Student: What is the target?

Tutor: A HEPN domain-containing protein, or possibly one domain of it. The site is a mostly helical surface with an adjoining loop, mixing acidic and hydrophobic side chains.

Student: The target sequence is: MIKIEIAEHINQYEYNEKVIEWCQSSEFPYYDWVIIITFYSALHKIDCCLHQIGLTDRDITSFRNEAKYGHQARNYEVMLNFKEIKQDYITLYTECRKLRYDQYKLNDISKEDLESFINIWYNKIKPFSLSKRSNSSKEIKRRRYKRKI

The starting nanobody is: QVQLVESGGGLVQAGDSLRVSCAGSGFTFSRKSMGWFRQAPGKEREFVASINSKGTTNYADSVRGRFTISRDNAESMMYLQMNSLKPEDTAVYYCAAAFLFADITEDSDYAGYWGQGTQVTVSS

Structure prediction before any mutation:
Amino acid sequence: MIKIEIAEHINQYEYNEKVIEWCQSSEFPYYDWVIIITFYSALHKIDCCLHQIGLTDRDITSFRNEAKYGHQARNYEVMLNFKEIKQDYITLYTECRKLRYDQYKLNDISKEDLESFINIWYNKIKPFSLSKRSNSSKEIKRRRYKRKI
Amino acid sequence: QVQLVESGGGLVQAGDSLRVSCAGSGFTFSRKSMGWFRQAPGKEREFVASINSKGTTNYADSVRGRFTISRDNAESMMYLQMNSLKPEDTAVYYCAAAFLFADITEDSDYAGYWGQGTQVTVSS
């Protein structure tokens, strides 16, 4: 599926939460996978928020004048539009990407580190609300208007 | 629960030396990139120095050659030795720690953990 509805994004991060909670209750030992699942919960929440302010999946992935696409395009939009949670989201993104380096062993992630990472999702990003963000829509329209292909 | 507690700030005269310390608890200290930031009145917080888990250091240009960052992983302590202090070094100095494995850098939007800060005042 090339496009994902807001409801499908919500279904996906709610599914991911069930996996996270099962991993915590079962003492699932593969913490790097839980970090990845947690990051993608945040990604789906961000995509919901972007859709709510009028950005489509094309807008998120095809910011061509800045050579931004995929995660780079999403990160750029978060930094512009969701300043309250931008550091929280960029932290989740950066740490998830750092896990791809071979220099870290899978057992180097402590339970405290895992819990801290999960809590960024539950305490900061998940509760983020757009009801107070009418100025973000104006900012987005202004920036998109100024760009030429 | 992660805690970072700075100490060792104070009032000194230009040309003096001062050492500030950061005690870390609630995490595996040796695995974290650590750093010092500072904020002067009316200015944005700025990077001072960092030290990663491998001991690699980085310094802001304004402090290079005068300041030395170090860490004692056995005691969960980080230090900033500040020599040849100038009035421009007057600021609140903040300890920072990475969330997981990311490096603390000068240009990061990365949040991390922060202490409450310690005041350093350098008089003429």
């Amino acid at each position: 599926m090339i496009k994902i509805e807001i409801a499908e994004h919500i279904n996906q991060y709610e599914y991911n939460e069930k996996v996270i909670e099962w991993c915590q209750s079962s003492e699932f030992p593969y913490y790097d996978w839980v970090i990845i699942i947690t990051f993608y919960s945040a990604l789906h929440k961000i995509d919901c928020c972007l859709h709510q302010i009028g950005l489509t999946d094309r807008d998120i992935t095809s910011f061509r004048n800045e050579a931004k696409y995929g995660h780079q395009a999403r990160n750029y939009e978060v930094m512009l539009n969701f300043k309250e949670i931008k550091q929280d989201y960029i932290t989740l993104y950066t740490e998830c990407r750092k896990l791809r380096y071979d220099q870290y062993k899978l057992n180097d992630i402590s339970k405290e580190d895992l819990e801290s990472f999960i809590n960024i999702w539950y305490n900061k990003i998940k509760p983020f609300s757009l009801s107070k963000r009418s100025n973000s829509s104006k900012e987005i329209k202004r920036r998109r208007y100024k760009r030429k292909i | 629960q992660v805690q970072l507690v700075e100490s060792g700030g104070g009032l000194v005269q230009a040309g003096d030396s001062l050492r500030v310390s950061c005690a870390g608890s609630g995490f595996t200290f040796s695995r974290k990139s650590m750093g010092w930031f500072r904020q002067a009145p009316g200015k944005e917080r700025e990077f001072v120095a960092s030290i990663n888990s491998k001991g690699t250091t980085n310094y802001a240009d304004s402090v290079r050659g005068r300041f030395t960052i170090s860490r004692d992983n056995a005691e969960s302590m980080m230090y900033l030795q500040m020599n040849s202090l100038k009035p421009e070094d007057t600021a609140v100095y903040y300890c920072a720690a990475a969330f997981l494995f990311a490096d603390i850098t000068e240009d990061s939007d990365y949040a991390g953990y922060w202490g409450q800060g310690t005041q350093v005042t350098v008089s003429s």

How do we judge mutations?

Tutor: All structures and binding outcomes here are computed, not measured. Each round mutates the template, the best binder so far. Numbering runs sequentially along each chain, without an antibody scheme.

Student: With Lys54 to Arg and Phe101 to Tyr, does the binder retain less affinity?

Tutor: No, predicted affinity is about the same, so the template stays. Neither residue at CDR2 position 54 makes steady contact. In CDR3, Tyr101 keeps the backbone hydrogen bond to target Glu95 and adds one to the Asp108 backbone, but loses touch with target Leu99. Binder Arg31 loses its own bond to Asp108, so gains and losses may cancel.

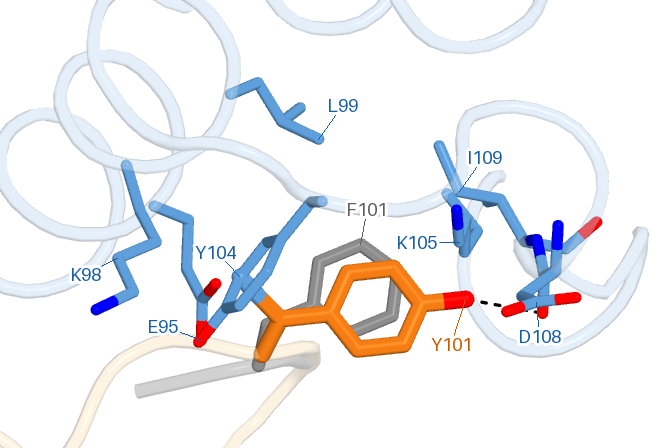
Phe101 to Tyr near target Glu95, Tyr104 and Asp108, with the old side chain gray, the new one orange and target residues blue. Only one of the repeated predictions is pictured each time, with dashes for its possible hydrogen bonds; the text counts only contacts that most of the models share.

Student: Is Ala102 to His, in CDR3, bad news for binding?

Tutor: Yes, predicted binding suffers greatly. Alanine's backbone bonds to target Glu95, whereas the histidine variant cannot be placed reliably. Its ring may crowd that close approach.

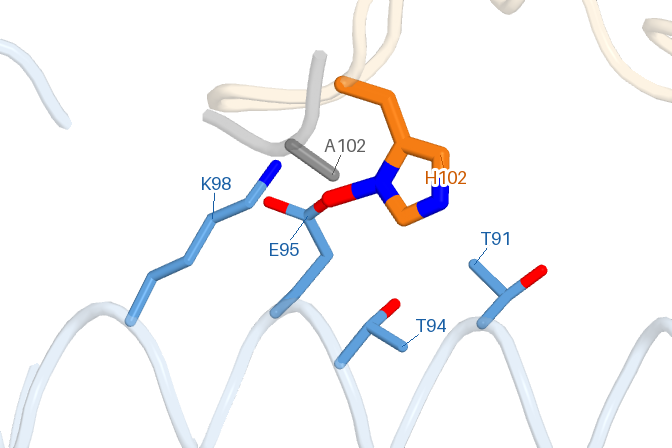
Ala102 to His near target Thr94, Glu95 and Lys98.

Student: Any binding benefit from Leu100 to Arg?

Tutor: None; it is a predicted liability. This CDR3 leucine rests against target Glu95, Asp113 and Phe117. Arginine might seem suited to those acids, but gives no dependable pose, perhaps because hydrophobic fit matters more.

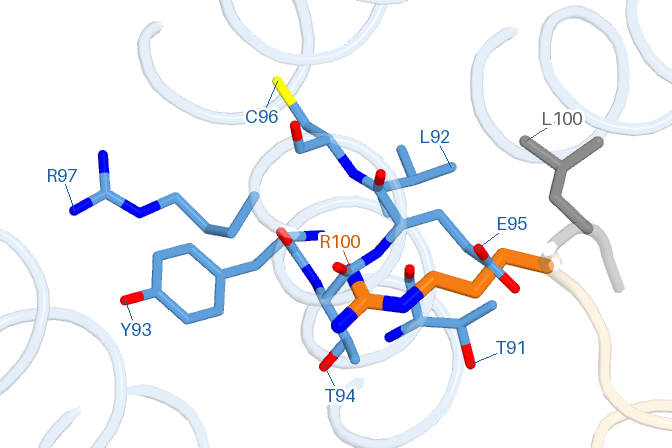
Leu100 to Arg, laid onto the earlier pose, near target Thr91 and Glu95.

Student: Summarise the consequence of Leu100 to Val.

Tutor: Greatly reduced binding is predicted, with an uncertain pose. Valine is hydrophobic too, but shorter and branched nearer the backbone, so it may not reach target Phe117.

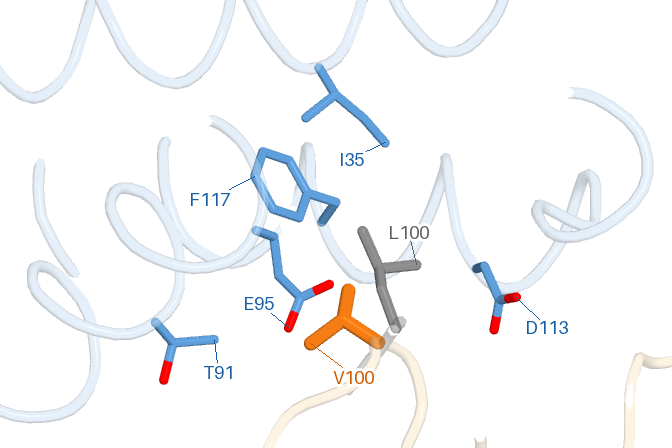
Leu100 to Val near target Glu95, Asp113 and Phe117.

Student: True or false: Leu100 to Trp with Tyr110 to Glu boosts affinity.

Tutor: False; predicted affinity plunges and no clear pose emerges. Tryptophan may be too bulky. CDR3's Tyr110 lies against target Thr91 and hydrogen-bonds to Glu95, which glutamate could repel. Either mutation might be responsible.

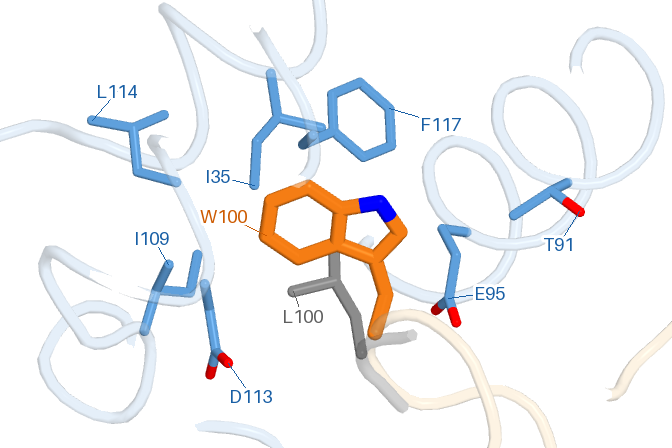
Leu100 to Trp, laid onto the earlier pose, near target Ile35, Glu95 and Phe117.

Student: Does the Phe99 to Asn variant retain less affinity?

Tutor: Yes, less is predicted, without a settled pose. The CDR3 phenylalanine covers target Thr91, Glu95, Ser116, Phe117 and Ile120. Small, polar asparagine probably suits that partly greasy patch poorly.

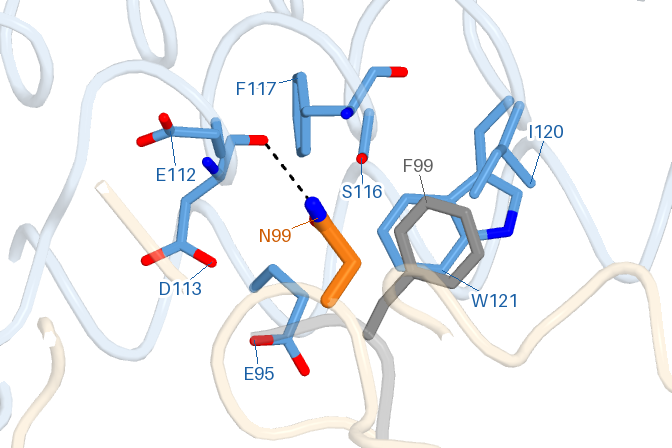
Phe99 to Asn near target Ser116, Phe117 and Ile120.

Student: Is Thr28 to Trp, in CDR1, bad news?

Tutor: Yes, modelled binding falls sharply and placement becomes unreliable. Threonine has no steady target contact here, so the contacts don't explain it.

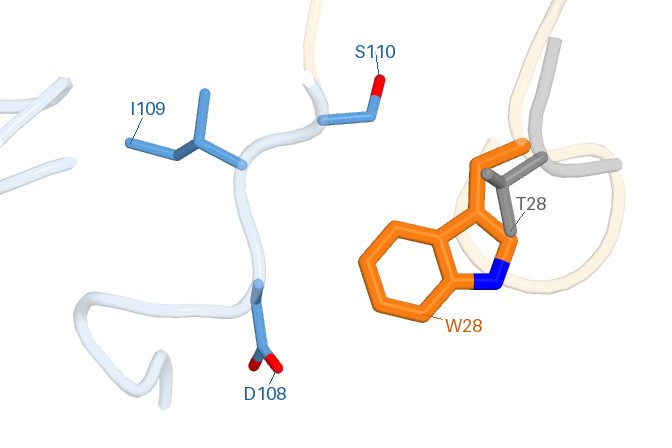
Thr28 to Trp, laid onto the earlier pose, near target Asp108, Ile109 and Ser110.

Student: Any benefit from Arg31 to Tyr?

Tutor: None; predicted binding weakens and the pose is doubtful. This CDR1 arginine leans on target Asp108 and hydrogen-bonds to its backbone. Tyrosine lacks the positive charge that likely suits this acidic spot.

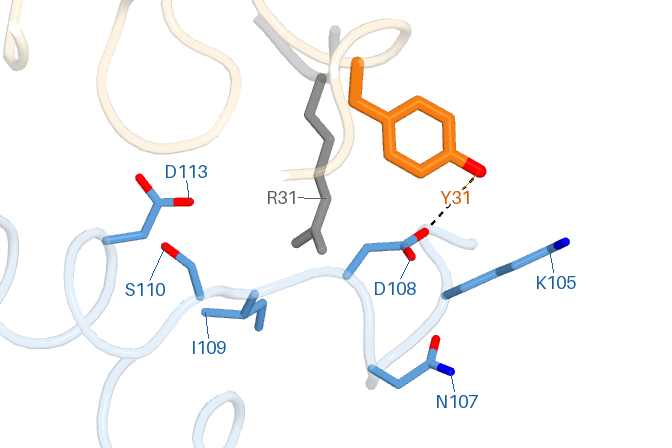
Arg31 to Tyr near target Asn107, Asp108 and Asp113.

Student: Summarise the consequence of Gly112 to Ala, in CDR3.

Tutor: Enhanced predicted binding, making this the template. Glycine has no steady contact, and alanine only grazes target Thr91. Meanwhile binder Lys32 loses its salt bridge to target Asp113, and binder Tyr110 its Thr91 contact and Glu95 hydrogen bond. The contacts don't explain the gain; alanine may stiffen the loop.

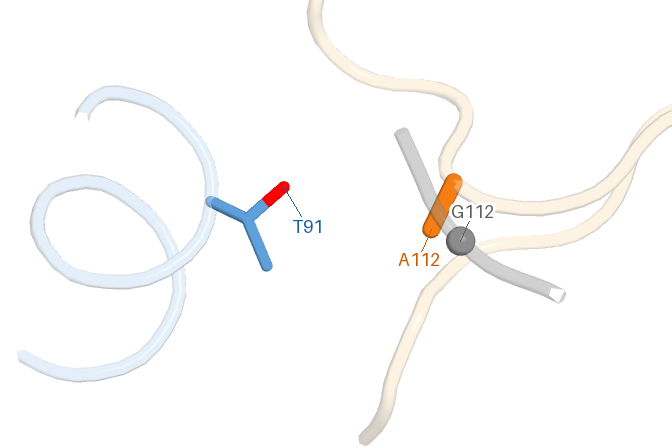
Gly112 to Ala beside target Thr91.

Student: True or false: Tyr113 to Lys, in CDR3, boosts affinity.

Tutor: False; computed affinity drops steeply, leaving no trustworthy pose. The tyrosine makes no steady target contact in this template, so the cause is unclear.

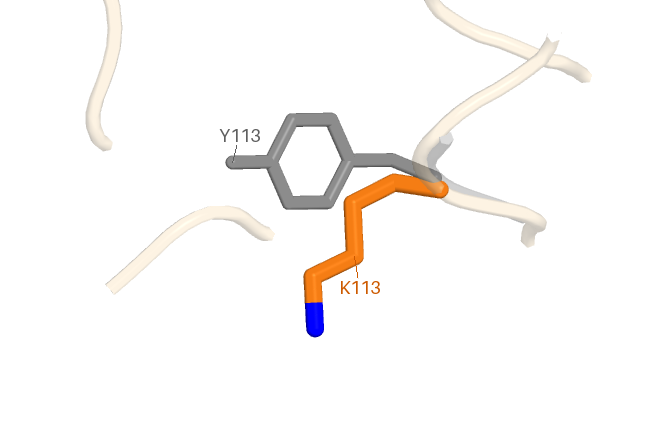
Tyr113 to Lys, laid onto the earlier pose, with no target residue close enough to draw.

Student: Does Leu100 to Tyr with Tyr110 to Gln leave less affinity?

Tutor: Yes, far less is predicted, and the pose is unresolved. In the template, Leu100 touches target Glu95 and Asp113, while Tyr110 touches target Thr94. Added bulk at 100 or the missing ring at 110 could be responsible.

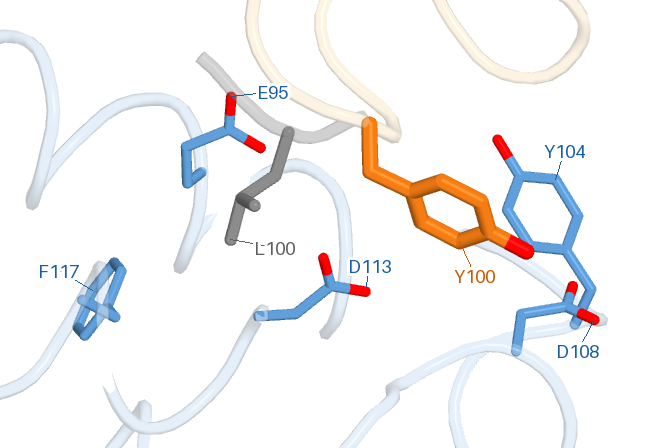
Leu100 to Tyr, laid onto the earlier pose, near target Glu95, Asp113 and Phe117.

Student: Is Phe99 to Arg with Phe101 to Gln bad news?

Tutor: Yes, predicted binding suffers heavily, with no convincing placement. Polar side chains replace the rings meeting target Phe117 and Ile120 at 99, and target Tyr104 and Ile109 at 101. Lost hydrophobic contact at either could explain it.

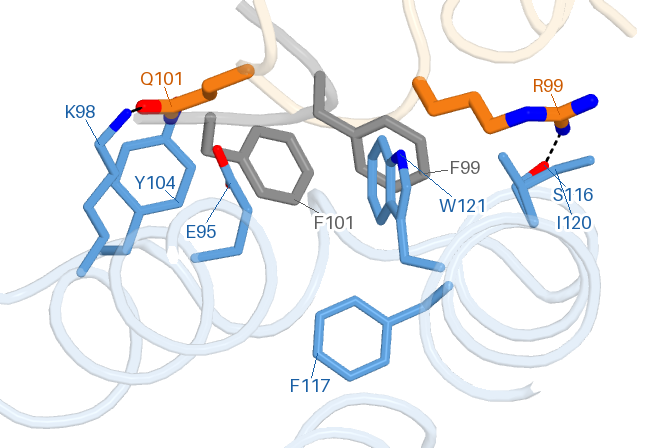
Phe99 to Arg and Phe101 to Gln near target Glu95, Tyr104 and Phe117.

Student: Any benefit from Phe99 to Leu with Ala111 to Ile?

Tutor: Yes, a large predicted benefit, and both enter the template. The pose shifts. Leu99 keeps target Ser116 and Phe117, leaves Thr91, Glu95 and Ile120, and meets Asp113. The backbone hydrogen bond from CDR3 position 111 moves from target Gln87 to Ser116.

Elsewhere, framework Val2 reaches target Glu112, binder Thr28 bonds to target Asp108, and binder Lys32 regains its salt bridge. Binder Arg31 loses its bond to the Asp108 backbone, Leu100 its bond to Glu95, and Ala102 its contact with Thr94. The new seating may explain the gain, but neither mutation can be credited alone.

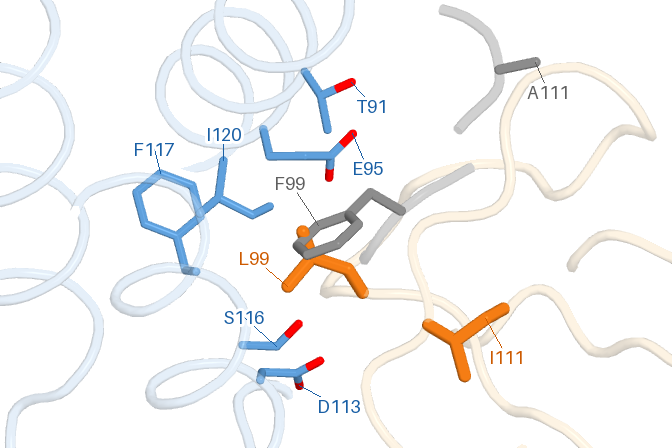
Phe99 to Leu and Ala111 to Ile near target Asp113, Ser116 and Phe117.

Student: Summarise the consequence of Phe101 to Tyr on this template.

Tutor: Reduced predicted binding. Backbone bonds to target Glu95 and Lys98 persist, but packing against Asp108 gives way to a hydrogen bond, and binder Val2 leaves target Glu112. The hydroxyl seems to bring no net advantage in either pose.

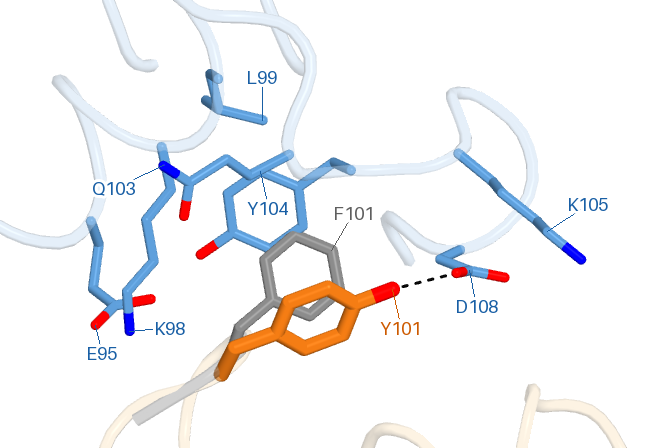
Phe101 to Tyr near target Glu95, Lys98 and Asp108.

Student: True or false: Ala102 to Pro boosts affinity.

Tutor: False; predicted affinity falls a long way and the pose is uncertain. Proline constrains the loop and has no backbone NH to offer target Glu95. Like histidine, it may disrupt alanine's close approach.

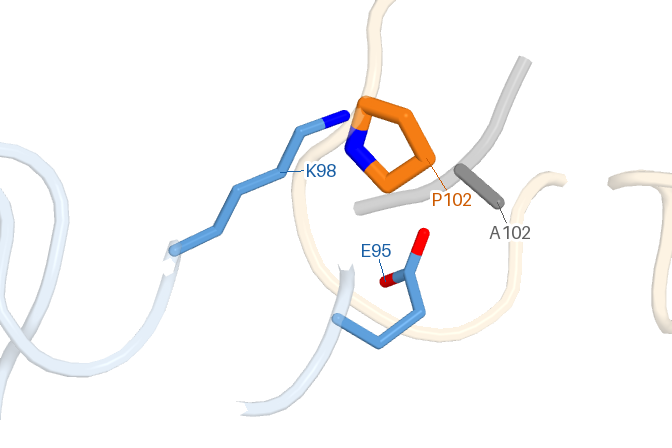
Ala102 to Pro near target Glu95 and Lys98.

Student: Does Phe101 to Gln alone leave less affinity?

Tutor: Yes, much less is predicted, without a reliable pose. Glutamine could in principle keep the backbone bonds to target Glu95 and Lys98, so the ring, which rests against Asp108, probably matters.

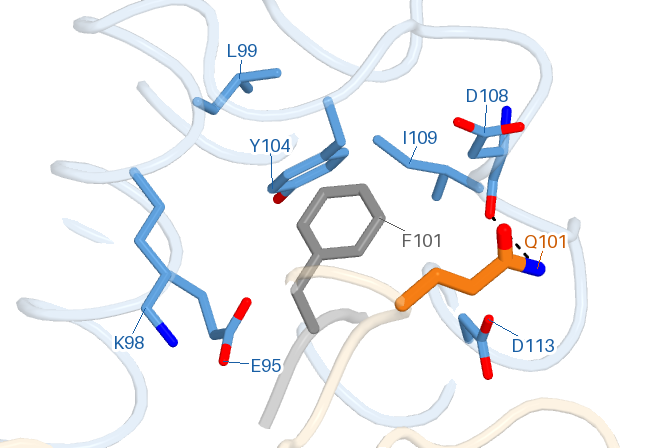
Phe101 to Gln near target Glu95, Lys98 and Asp108.

Student: Is Tyr113 to Lys bad news on this template?

Tutor: No, predicted binding rises, and it becomes the template. Tyrosine now lies against target Glu112. Lysine only brushes it, but binder Val2 gains a backbone hydrogen bond there. Positive charge may help near this glutamate, a contact position 113 lacked when the same mutation fared badly.

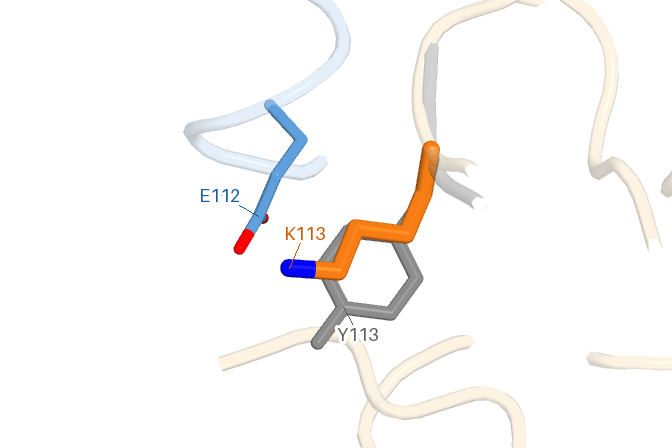
Tyr113 to Lys beside target Glu112.

Student: Which design is best overall?

Tutor: The one carrying Leu99, Ile111, Ala112 and Lys113, predicted to bind far better than the start, with a confidently modelled interface: QVQLVESGGGLVQAGDSLRVSCAGSGFTFSRKSMGWFRQAPGKEREFVASINSKGTTNYADSVRGRFTISRDNAESMMYLQMNSLKPEDTAVYYCAAALLFADITEDSDYIAKWGQGTQVTVSS

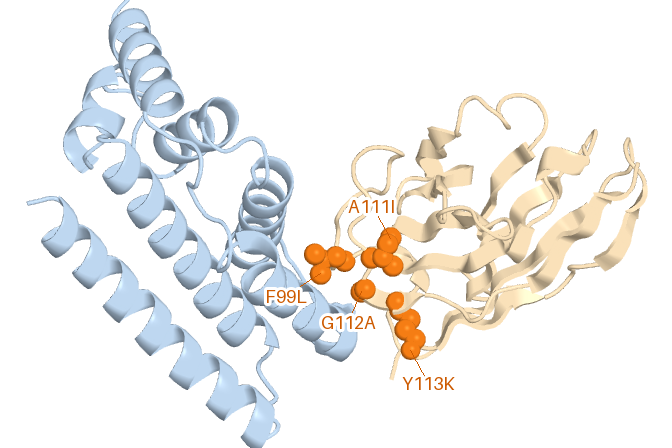
The final complex, with the target pale blue, the binder pale orange and side chains that differ from the start as orange spheres.

Student: What does this target want from a binder?

Tutor: The predictions favor a hydrophobic CDR3 center: leucines at 99 and 100 against target Phe117, phenylalanine at 101, and small alanine at 102. The backbones of 101 and 102 bond to target Glu95. Binder Tyr110 covers target Gln87, Asp88, Thr91 and Ile120, while Ile111 bonds through its backbone to Ser116 and Ala112 meets target Glu112 and Asp113.

Around that center, they favor polar and positive partners for the target's acids: Thr28 and Arg31 for Asp108, Lys32 for Asp113, and, only in the shifted pose, Lys113 near Glu112.

They disfavor polar replacements at 99 to 101, swapping Leu100 even for valine, histidine or proline at 102, and the aromatic replacements tried at 28 and 31.